Design review of a nanobody against a Pseudomonas DUF1652 protein

The nanobody covers a mostly helical surface of a DUF1652 domain-containing protein from Pseudomonas. One side of the site is a helix near the N-terminus with its flanking loops, and the other is a helix from later in the chain. All structures and binding effects described here are computed, and none has been measured in a laboratory.

Target sequence: MFLSALELRNIIESSFLPKRCQCTLSPDLSMTVKVYGDHQTDQVELQVSGIDASHLNSCREINGLIAGLRSDLAQNATSQPYAPRSKVV

Starting nanobody, 116 residues: QVQLVESGGGLVQPGGRLRLSCAASGFTEGIVIMQWYRQSPGTERELVAAILVKYGDTDYGDSVKGRFTISRDNAKTTVYLEMNSLKPEDTATYYCSAYALLEDYWGRGTQVTVSS

Structure prediction before any mutation:
């Protein structure tokens, strides 16, 4: 792996600032990314599990992951207001 | 408020060198990745170099590897592209980009022309 597990988590989590992001990486290199919206609540705006971090061996691959996650987050915000607990309008 | 300003472009002879700078300002959080891209008329935009700003890890496009070097200043707000052994095919507009604050930011570009 190009970066240590700690370094990779730090990069992913900082990529969503100012939003709070929690990145977890299991021993088998399966990654879960949670992005929260409001800093005063625990509402999750994006959660992606099962990311295979074993392929993150370059700046290009890491940037590609980040871009995909950003696109997913933007789609949630652009399509309609979405809270994980409800589906309105 | 957020800005990327490129500088250092110009006209140079084949085999010459140039150093491009990209100064980032107005970012309230740290920049994650900074990159140099280039584009000539009639071609697709091409990745030249990238740096993970916090850790200093770098990556290069195949056509420039060994000739170009990306680096950063101590404050991690300016990146440089040191271009050596320049060739006519390096002629392009060079763009700085930064990812931060959930957005991609782009400079206006600086022209590099390599010609005798």
């Amino acid at each position: 792996m190009f970066l240590s597990a700690l370094e990779l988590r730090n990069i992913i989590e900082s990529s969503f600032l100012p939003k709070r992001c929690q990145c977890t990486l299991s021993p088998d290199l399966s990654m879960t990314v949670k992005v929260y919206g409001d800093h005063q609540t625990d509402q999750v705006e994006l959660q992606v599990s099962g990311i295979d971090a074993s392929h993150l061996n370059s700046c290009r691959e890491i940037n590609g992951l980040i871009a995909g996650l950003r696109s997913d987050l933007a789609q949630n915000a652009t399509s309609q207001p979405y809270a994980p607990r409800s589906k309105v309008v | 408020q957020v800005q990327l300003v490129e500088s250092g472009g110009g006209l140079v002879q084949p085999g010459g060198r140039l150093r491009l700078s990209c100064a980032a300002s107005g970012f309230t959080e740290g920049i994650v990745i900074m990159q140099w891209y280039r584009q000539s008329p009639g071609t697709e935009r091409e990745l030249v170099a990238a740096i993970l700003v916090k850790y200093g890890d770098t990556d290069y496009g195949d056509s420039v590897k060994g000739r170009f070097t990306i680096s950063r200043d101590n404050a991690k707000t300016t990146v440089y592209l040191e271009m050596n052994s320049l060739k006519p095919e390096d002629t392009a507009t060079y763009y700085c980009s930064a990812y931060a604050l959930l957005e991609d930011y782009w400079g206006r570009g600086t022209q590099v022309t390599v010609s005798s």

Numbering is sequential along each chain and follows no antibody scheme. At the start, the binder's CDR1 meets target Ile11, Ser15, Leu17 and Asn63. CDR2 lies over target Phe2, Leu3, Glu7, Asn10, Ile11 and Cys59, while CDR3 reaches target Ser15, Phe16, Lys19, Ile66, Arg70 and Leu73. Each step edits the incumbent, meaning the best design so far, and is compared with it.

1. With D59F, the predicted interface is likely worse than the incumbent's. Binder Asp59, in CDR2, rests against target Cys59, and the phenylalanine variant cannot be placed on the target with confidence. The ring may be too bulky here, or the carboxylate may be needed. The starting design stays.

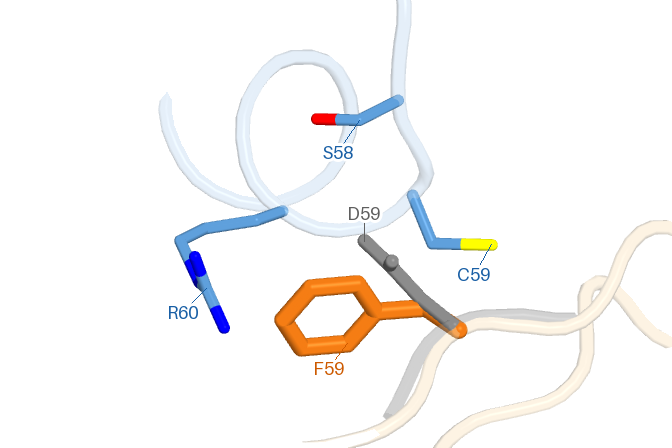
D59F overlaid on the earlier pose, with the old side chain in gray, the new one in orange, and target Ser58, Cys59 and Arg60 in blue. Here and below, any dashes link polar atoms that lie close in one sampled model; the text follows the consensus of the predictions, so the two can differ.

2. The D59M variant is expected to lose affinity for the target. Methionine is more flexible than phenylalanine and might adapt to target Cys59, yet it too yields no reliable pose and is dropped. This suggests that losing the small, charged aspartate matters more than the shape of its replacement.

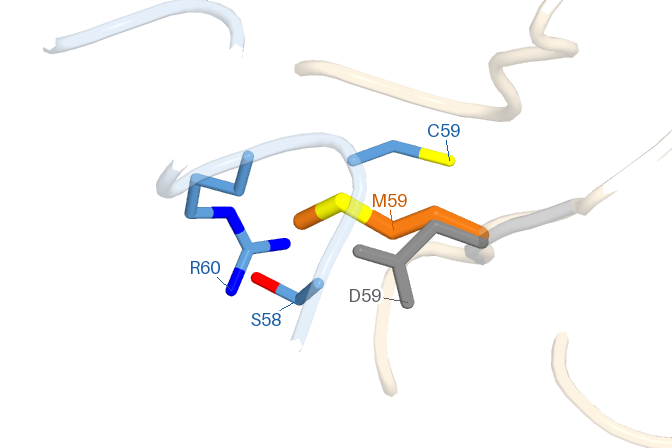
D59M overlaid on the earlier pose, beside target Ser58, Cys59 and Arg60.

3. In the I33V variant, modelled binding is weaker than in the incumbent. Binder Ile33, in CDR1, lies against target Asn63. Valine keeps the branched shape but is one carbon smaller, so it may fall short of that residue, though no dependable structure confirms this. The edit is dropped.

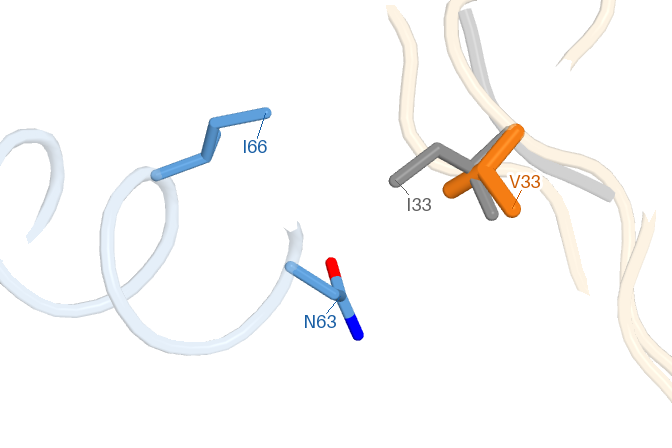
I33V overlaid on the earlier pose, with target Asn63 and Ile66.

4. Per the model, E103D probably lowers affinity for the target. Binder Glu103, in CDR3, only grazes target Arg70, and aspartate offers the same charge on a shorter side chain. The variant's placement is uncertain, and so slight a contact does not readily explain the loss. Glu103 stays.

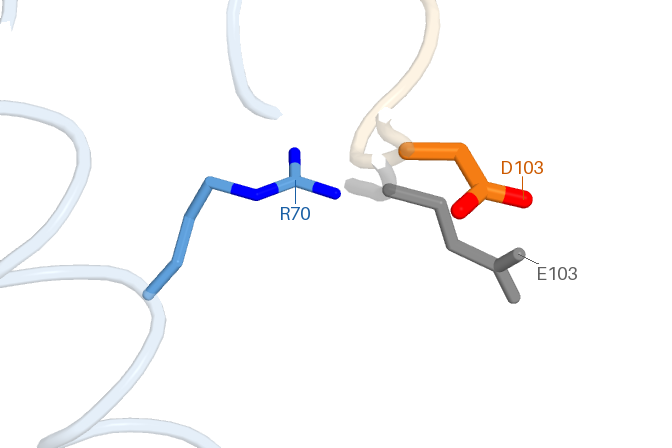
E103D shown with target Arg70.

5. With L52M+L102I in place, the binder is predicted to hold the target less well. In the incumbent, CDR2 Leu52 touches target Leu3 and Cys59, and CDR3 Leu102 touches target Phe16, Lys19 and Leu73. Both replacements remain hydrophobic but change shape, and no trustworthy pose results. Neither edit can be blamed alone, and both are discarded.

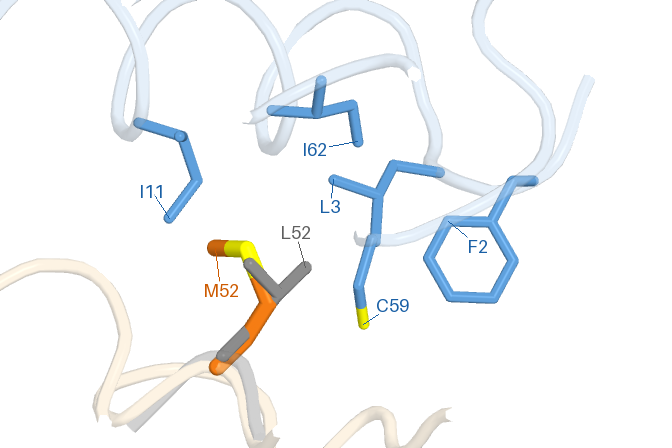
L52M from the paired edit, overlaid on the earlier pose near target Phe2, Leu3, Ile11, Cys59 and Ile62.

6. L52F gives a large predicted gain in affinity. Where binder Leu52 meets target Leu3 and Cys59, Phe52 meets Ile11, Cys59 and Ile62, and binder Val32 picks up a contact with target Ser14. The broad, nonpolar ring plausibly fills the hydrophobic space between the two helices better than leucine does. This variant becomes the incumbent.

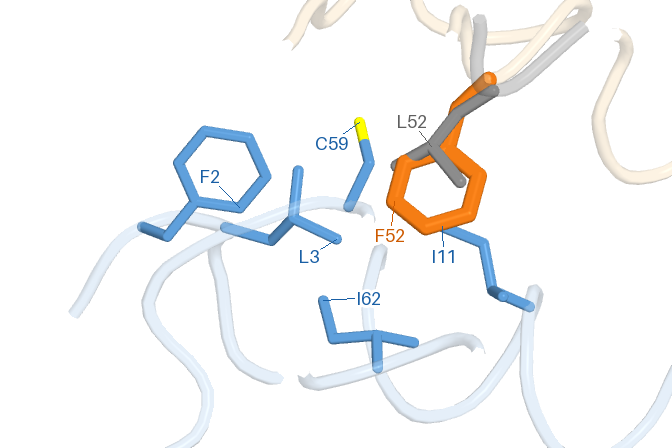
L52F among target Phe2, Leu3, Ile11, Cys59 and Ile62.

7. For D59T, the computed interface is likely far worse than the incumbent's. Threonine puts a small, polar side chain where binder Asp59 touches target Cys59, but the variant has no well-defined position on the target. Modest size and polarity appear insufficient, which points to the charge or geometry of the carboxylate. Asp59 stays.

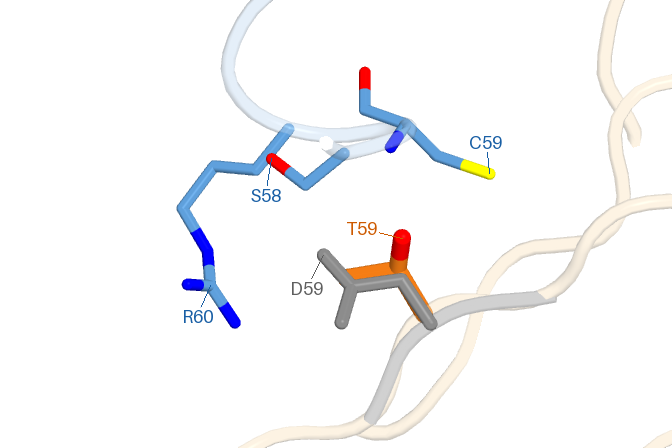
D59T overlaid on the earlier pose, next to target Ser58, Cys59 and Arg60.

8. The Y99F variant is expected to lose a great deal of affinity. Binder Tyr99, in CDR3, sits against target Ser15 and Arg70 and forms a hydrogen bond to the Ser15 backbone. Phenylalanine lacks only the hydroxyl, yet the complex is no longer predicted with confidence. That hydrogen bond is therefore a likely anchor, and tyrosine is kept.

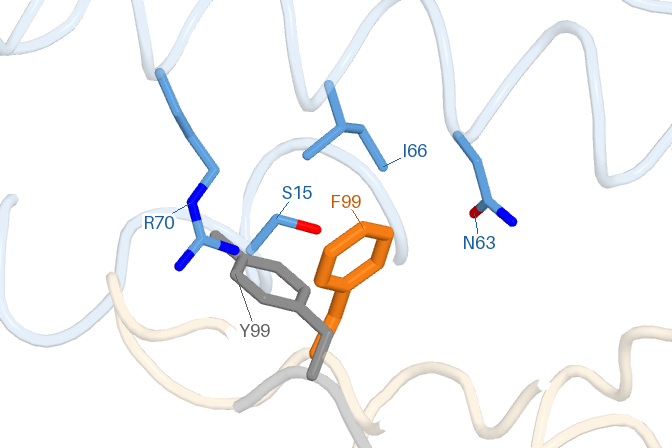
Y99F with target Ser15, Asn63, Ile66 and Arg70.

9. In the D104S variant, predicted binding is much weaker than in the incumbent. Binder Asp104, in CDR3, forms a salt bridge with target Arg70, which a short, neutral serine cannot reproduce. No reliable pose emerges, but the missing charge pair is the simplest explanation. Asp104 stays.

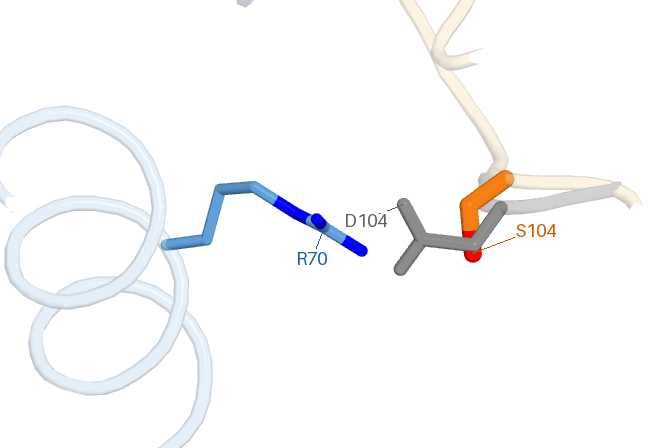
D104S overlaid on the earlier pose, with target Arg70.

10. Per the model, Y99Q+L102Y probably lowers affinity sharply. The incumbent's Tyr99 bonds to the backbone of target Ser15, and its Leu102 rests on target Phe16 and Lys19. Glutamine can form hydrogen bonds but lacks the ring and reach of tyrosine, while a tyrosine at 102 adds bulk. The variant cannot be placed reliably, the two effects cannot be separated, and the pair is dropped.

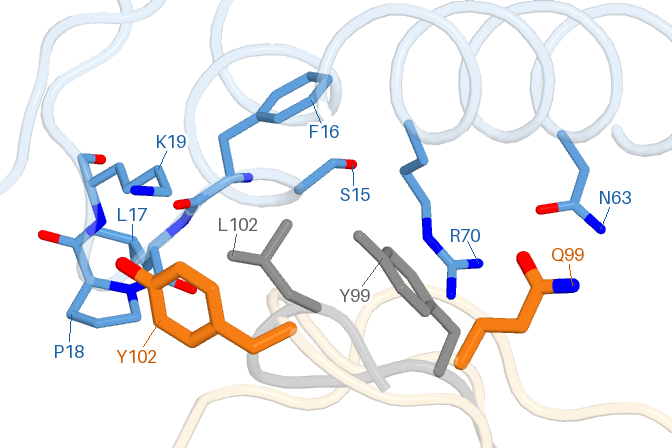
Y99Q+L102Y overlaid on the earlier pose, with target residues including Ser15, Phe16, Lys19 and Arg70.

11. With F52Y+Y99H in place, the binder is expected to bind far worse. Tyrosine brings a hydroxyl to the nonpolar contact that binder Phe52 makes with target Ile11, Cys59 and Ile62. Histidine at 99 may be too short to reach the target Ser15 backbone. Either or both could be responsible, and the pose is too uncertain to tell. Neither edit is kept.

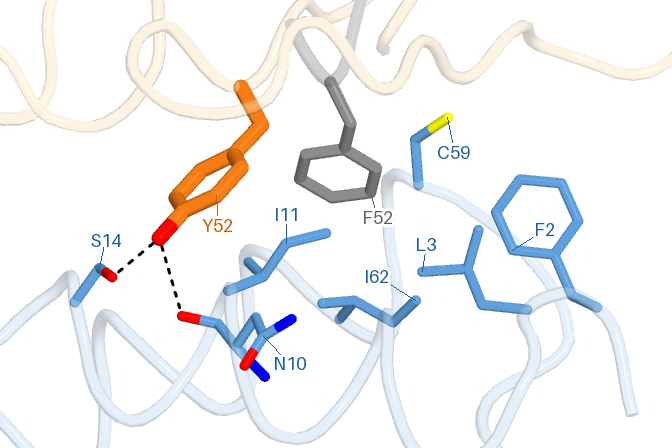
F52Y from the paired edit, with target residues including Ile11, Ser14, Cys59 and Ile62.

12. D57M+L102M brings a predicted gain in affinity. Binder Asp57, in CDR2, touches target Phe2 and Leu3 while holding its negative charge close to target Glu7. Met57 removes that charge and lies against target Leu3, Ser58, Cys59 and Ile62. In CDR3, Met102 keeps the contact with target Phe16 and trades Lys19 for Leu73. Binder Tyr55 also gains a contact with target Leu3. Less repulsion and better hydrophobic packing are plausible causes, though this step isolates neither edit. Both enter the new incumbent.

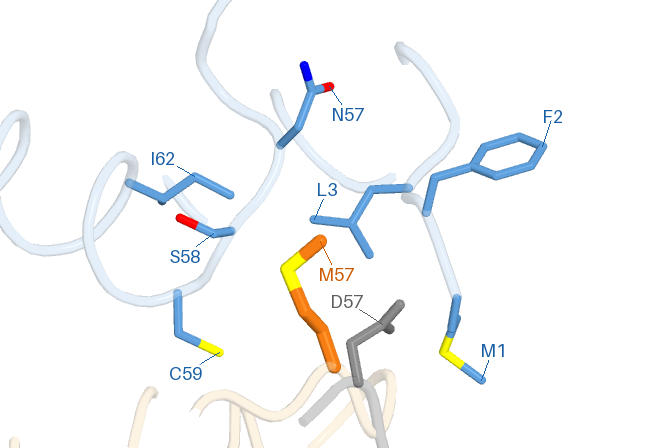
D57M from the paired edit, with target residues including Phe2, Leu3, Ser58, Cys59 and Ile62.

13. With D59V, the modelled interface is likely far worse than the incumbent's. Binder Asp59 now makes a hydrogen bond to the backbone of target Arg60 as well as touching Cys59. A valine side chain cannot accept such a bond, and the variant has no convincing pose. A need for aspartate's compact carboxylate would also fit the phenylalanine, methionine and threonine results. Asp59 is retained.

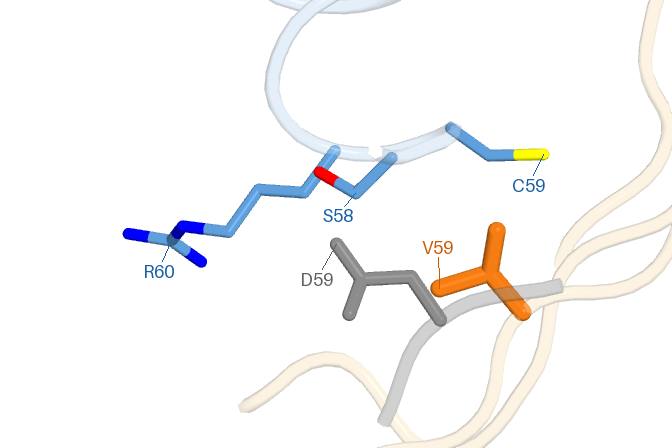
D59V beside target Ser58, Cys59 and Arg60.

14. The Y99T variant is predicted to lose much of its affinity. Threonine has a hydroxyl but holds it close to the binder's main chain, probably out of range of target Ser15, and it has no ring to lay against Arg70. Its pose is unresolved. Together with Y99F, this suggests that the position needs both ring and hydroxyl, and Tyr99 stays.

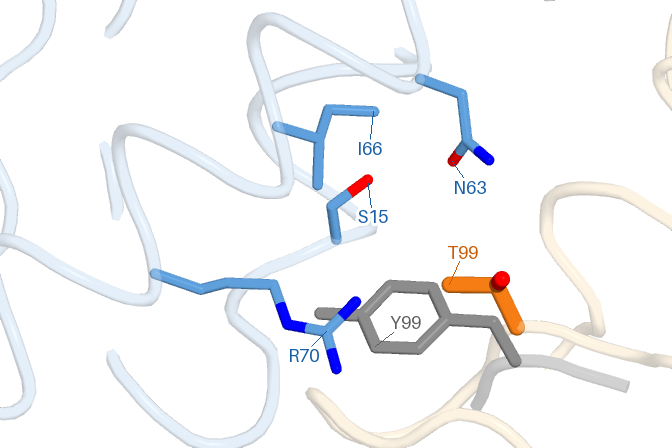
Y99T with target Ser15, Asn63, Ile66 and Arg70.

15. In the I33L variant, computed binding is stronger than in the incumbent. Binder residue 33 touches target Asn63 both before and after, so its own contacts do not explain the gain. However, binder Phe52 now also reaches target Ile66. Leucine branches farther from the backbone than isoleucine or valine, which may let the ring settle better. The edit is carried forward.

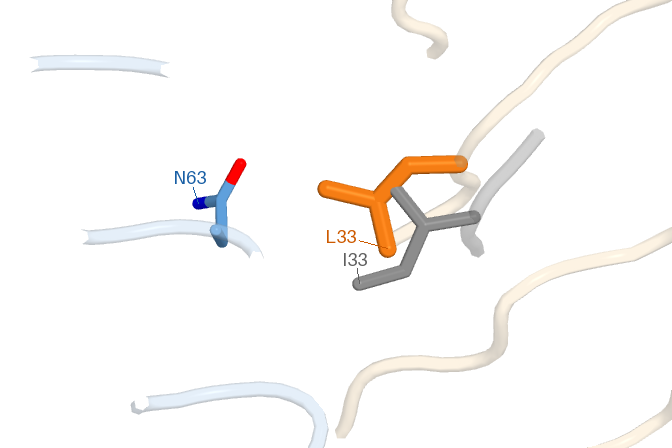
I33L shown with target Asn63.

16. Per the model, A50M probably boosts affinity for the target. Binder Ala50, in CDR2, scarcely reaches target Cys59, whereas Met50 lies along Cys59, Arg60 and Asn63. Binder Phe52 adds a contact with target Asn63, and binder Met57 loses one with target Met1. The longer, flexible side chain seems to fill space that alanine leaves open against the helix. This variant becomes the incumbent.

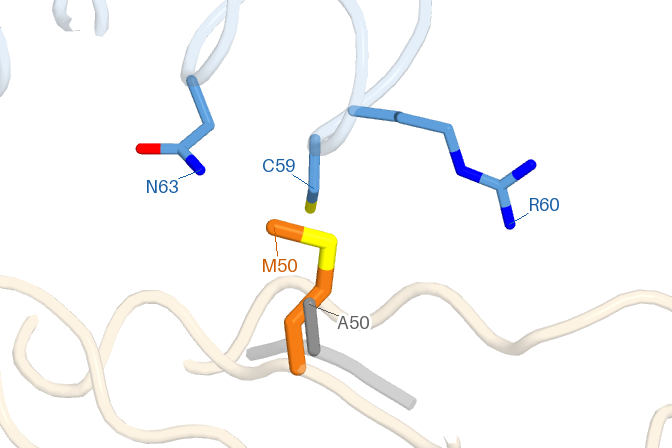
A50M with target Cys59, Arg60 and Asn63.

17. With M102L in place, the binder is predicted to bind about as well as the incumbent. Binder Met102 touches target Phe16, Lys19 and Leu73 in this background, and leucine keeps Phe16 and Lys19 but misses Leu73. Since restoring the original residue changes so little, D57M probably supplies most of the gain in step 12, although the design has changed since then. The incumbent keeps Met102.

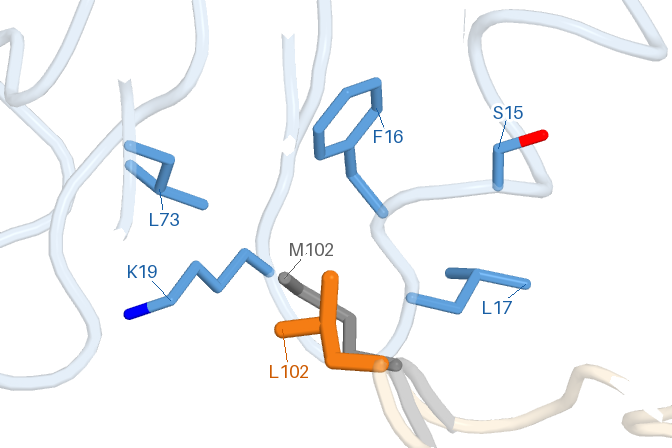
M102L with target Ser15, Phe16, Leu17, Lys19 and Leu73.

The best design overall is the one from step 16, which carries I33L+A50M+L52F+D57M+L102M. Its interface is modelled with confidence, and its predicted binding is far better than that of the starting nanobody.

Final sequence: QVQLVESGGGLVQPGGRLRLSCAASGFTEGIVLMQWYRQSPGTERELVAMIFVKYGMTDYGDSVKGRFTISRDNAKTTVYLEMNSLKPEDTATYYCSAYALMEDYWGRGTQVTVSS

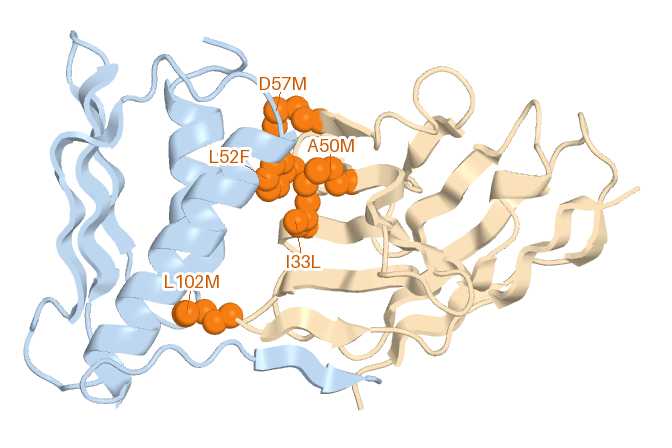
The final complex, with the target in pale blue, the binder in pale orange, and the side chains that differ from the start as orange spheres.

The predictions favor a binder that packs hydrophobic side chains against and between the two target helices. They prefer phenylalanine at binder position 52, spanning target Ile11, Cys59, Ile62, Asn63 and Ile66. Methionine suits position 50, along target Cys59, Arg60 and Asn63, and leucine suits position 33, against target Asn63. Position 57 appears to prefer an uncharged, hydrophobic side chain such as methionine, which ends up on target Phe2 and Leu3. Position 102 accepts either leucine or methionine over target Phe16 and Lys19.

Around that core, the predictions favor keeping three polar anchors on the binder: Asp59 for the backbone of target Arg60, Tyr99 for the backbone of target Ser15, and Asp104 for the salt bridge with target Arg70. Binder Tyr55 also bonds to target Asn10, and the backbone of binder Tyr60 to target Arg60, but neither position is tested. The computed results argue against shortening residues 33 or 103, and probably against an acidic residue near target Glu7. Most strongly, they argue against replacing the anchors, where even the loss of one hydroxyl carries a large predicted cost.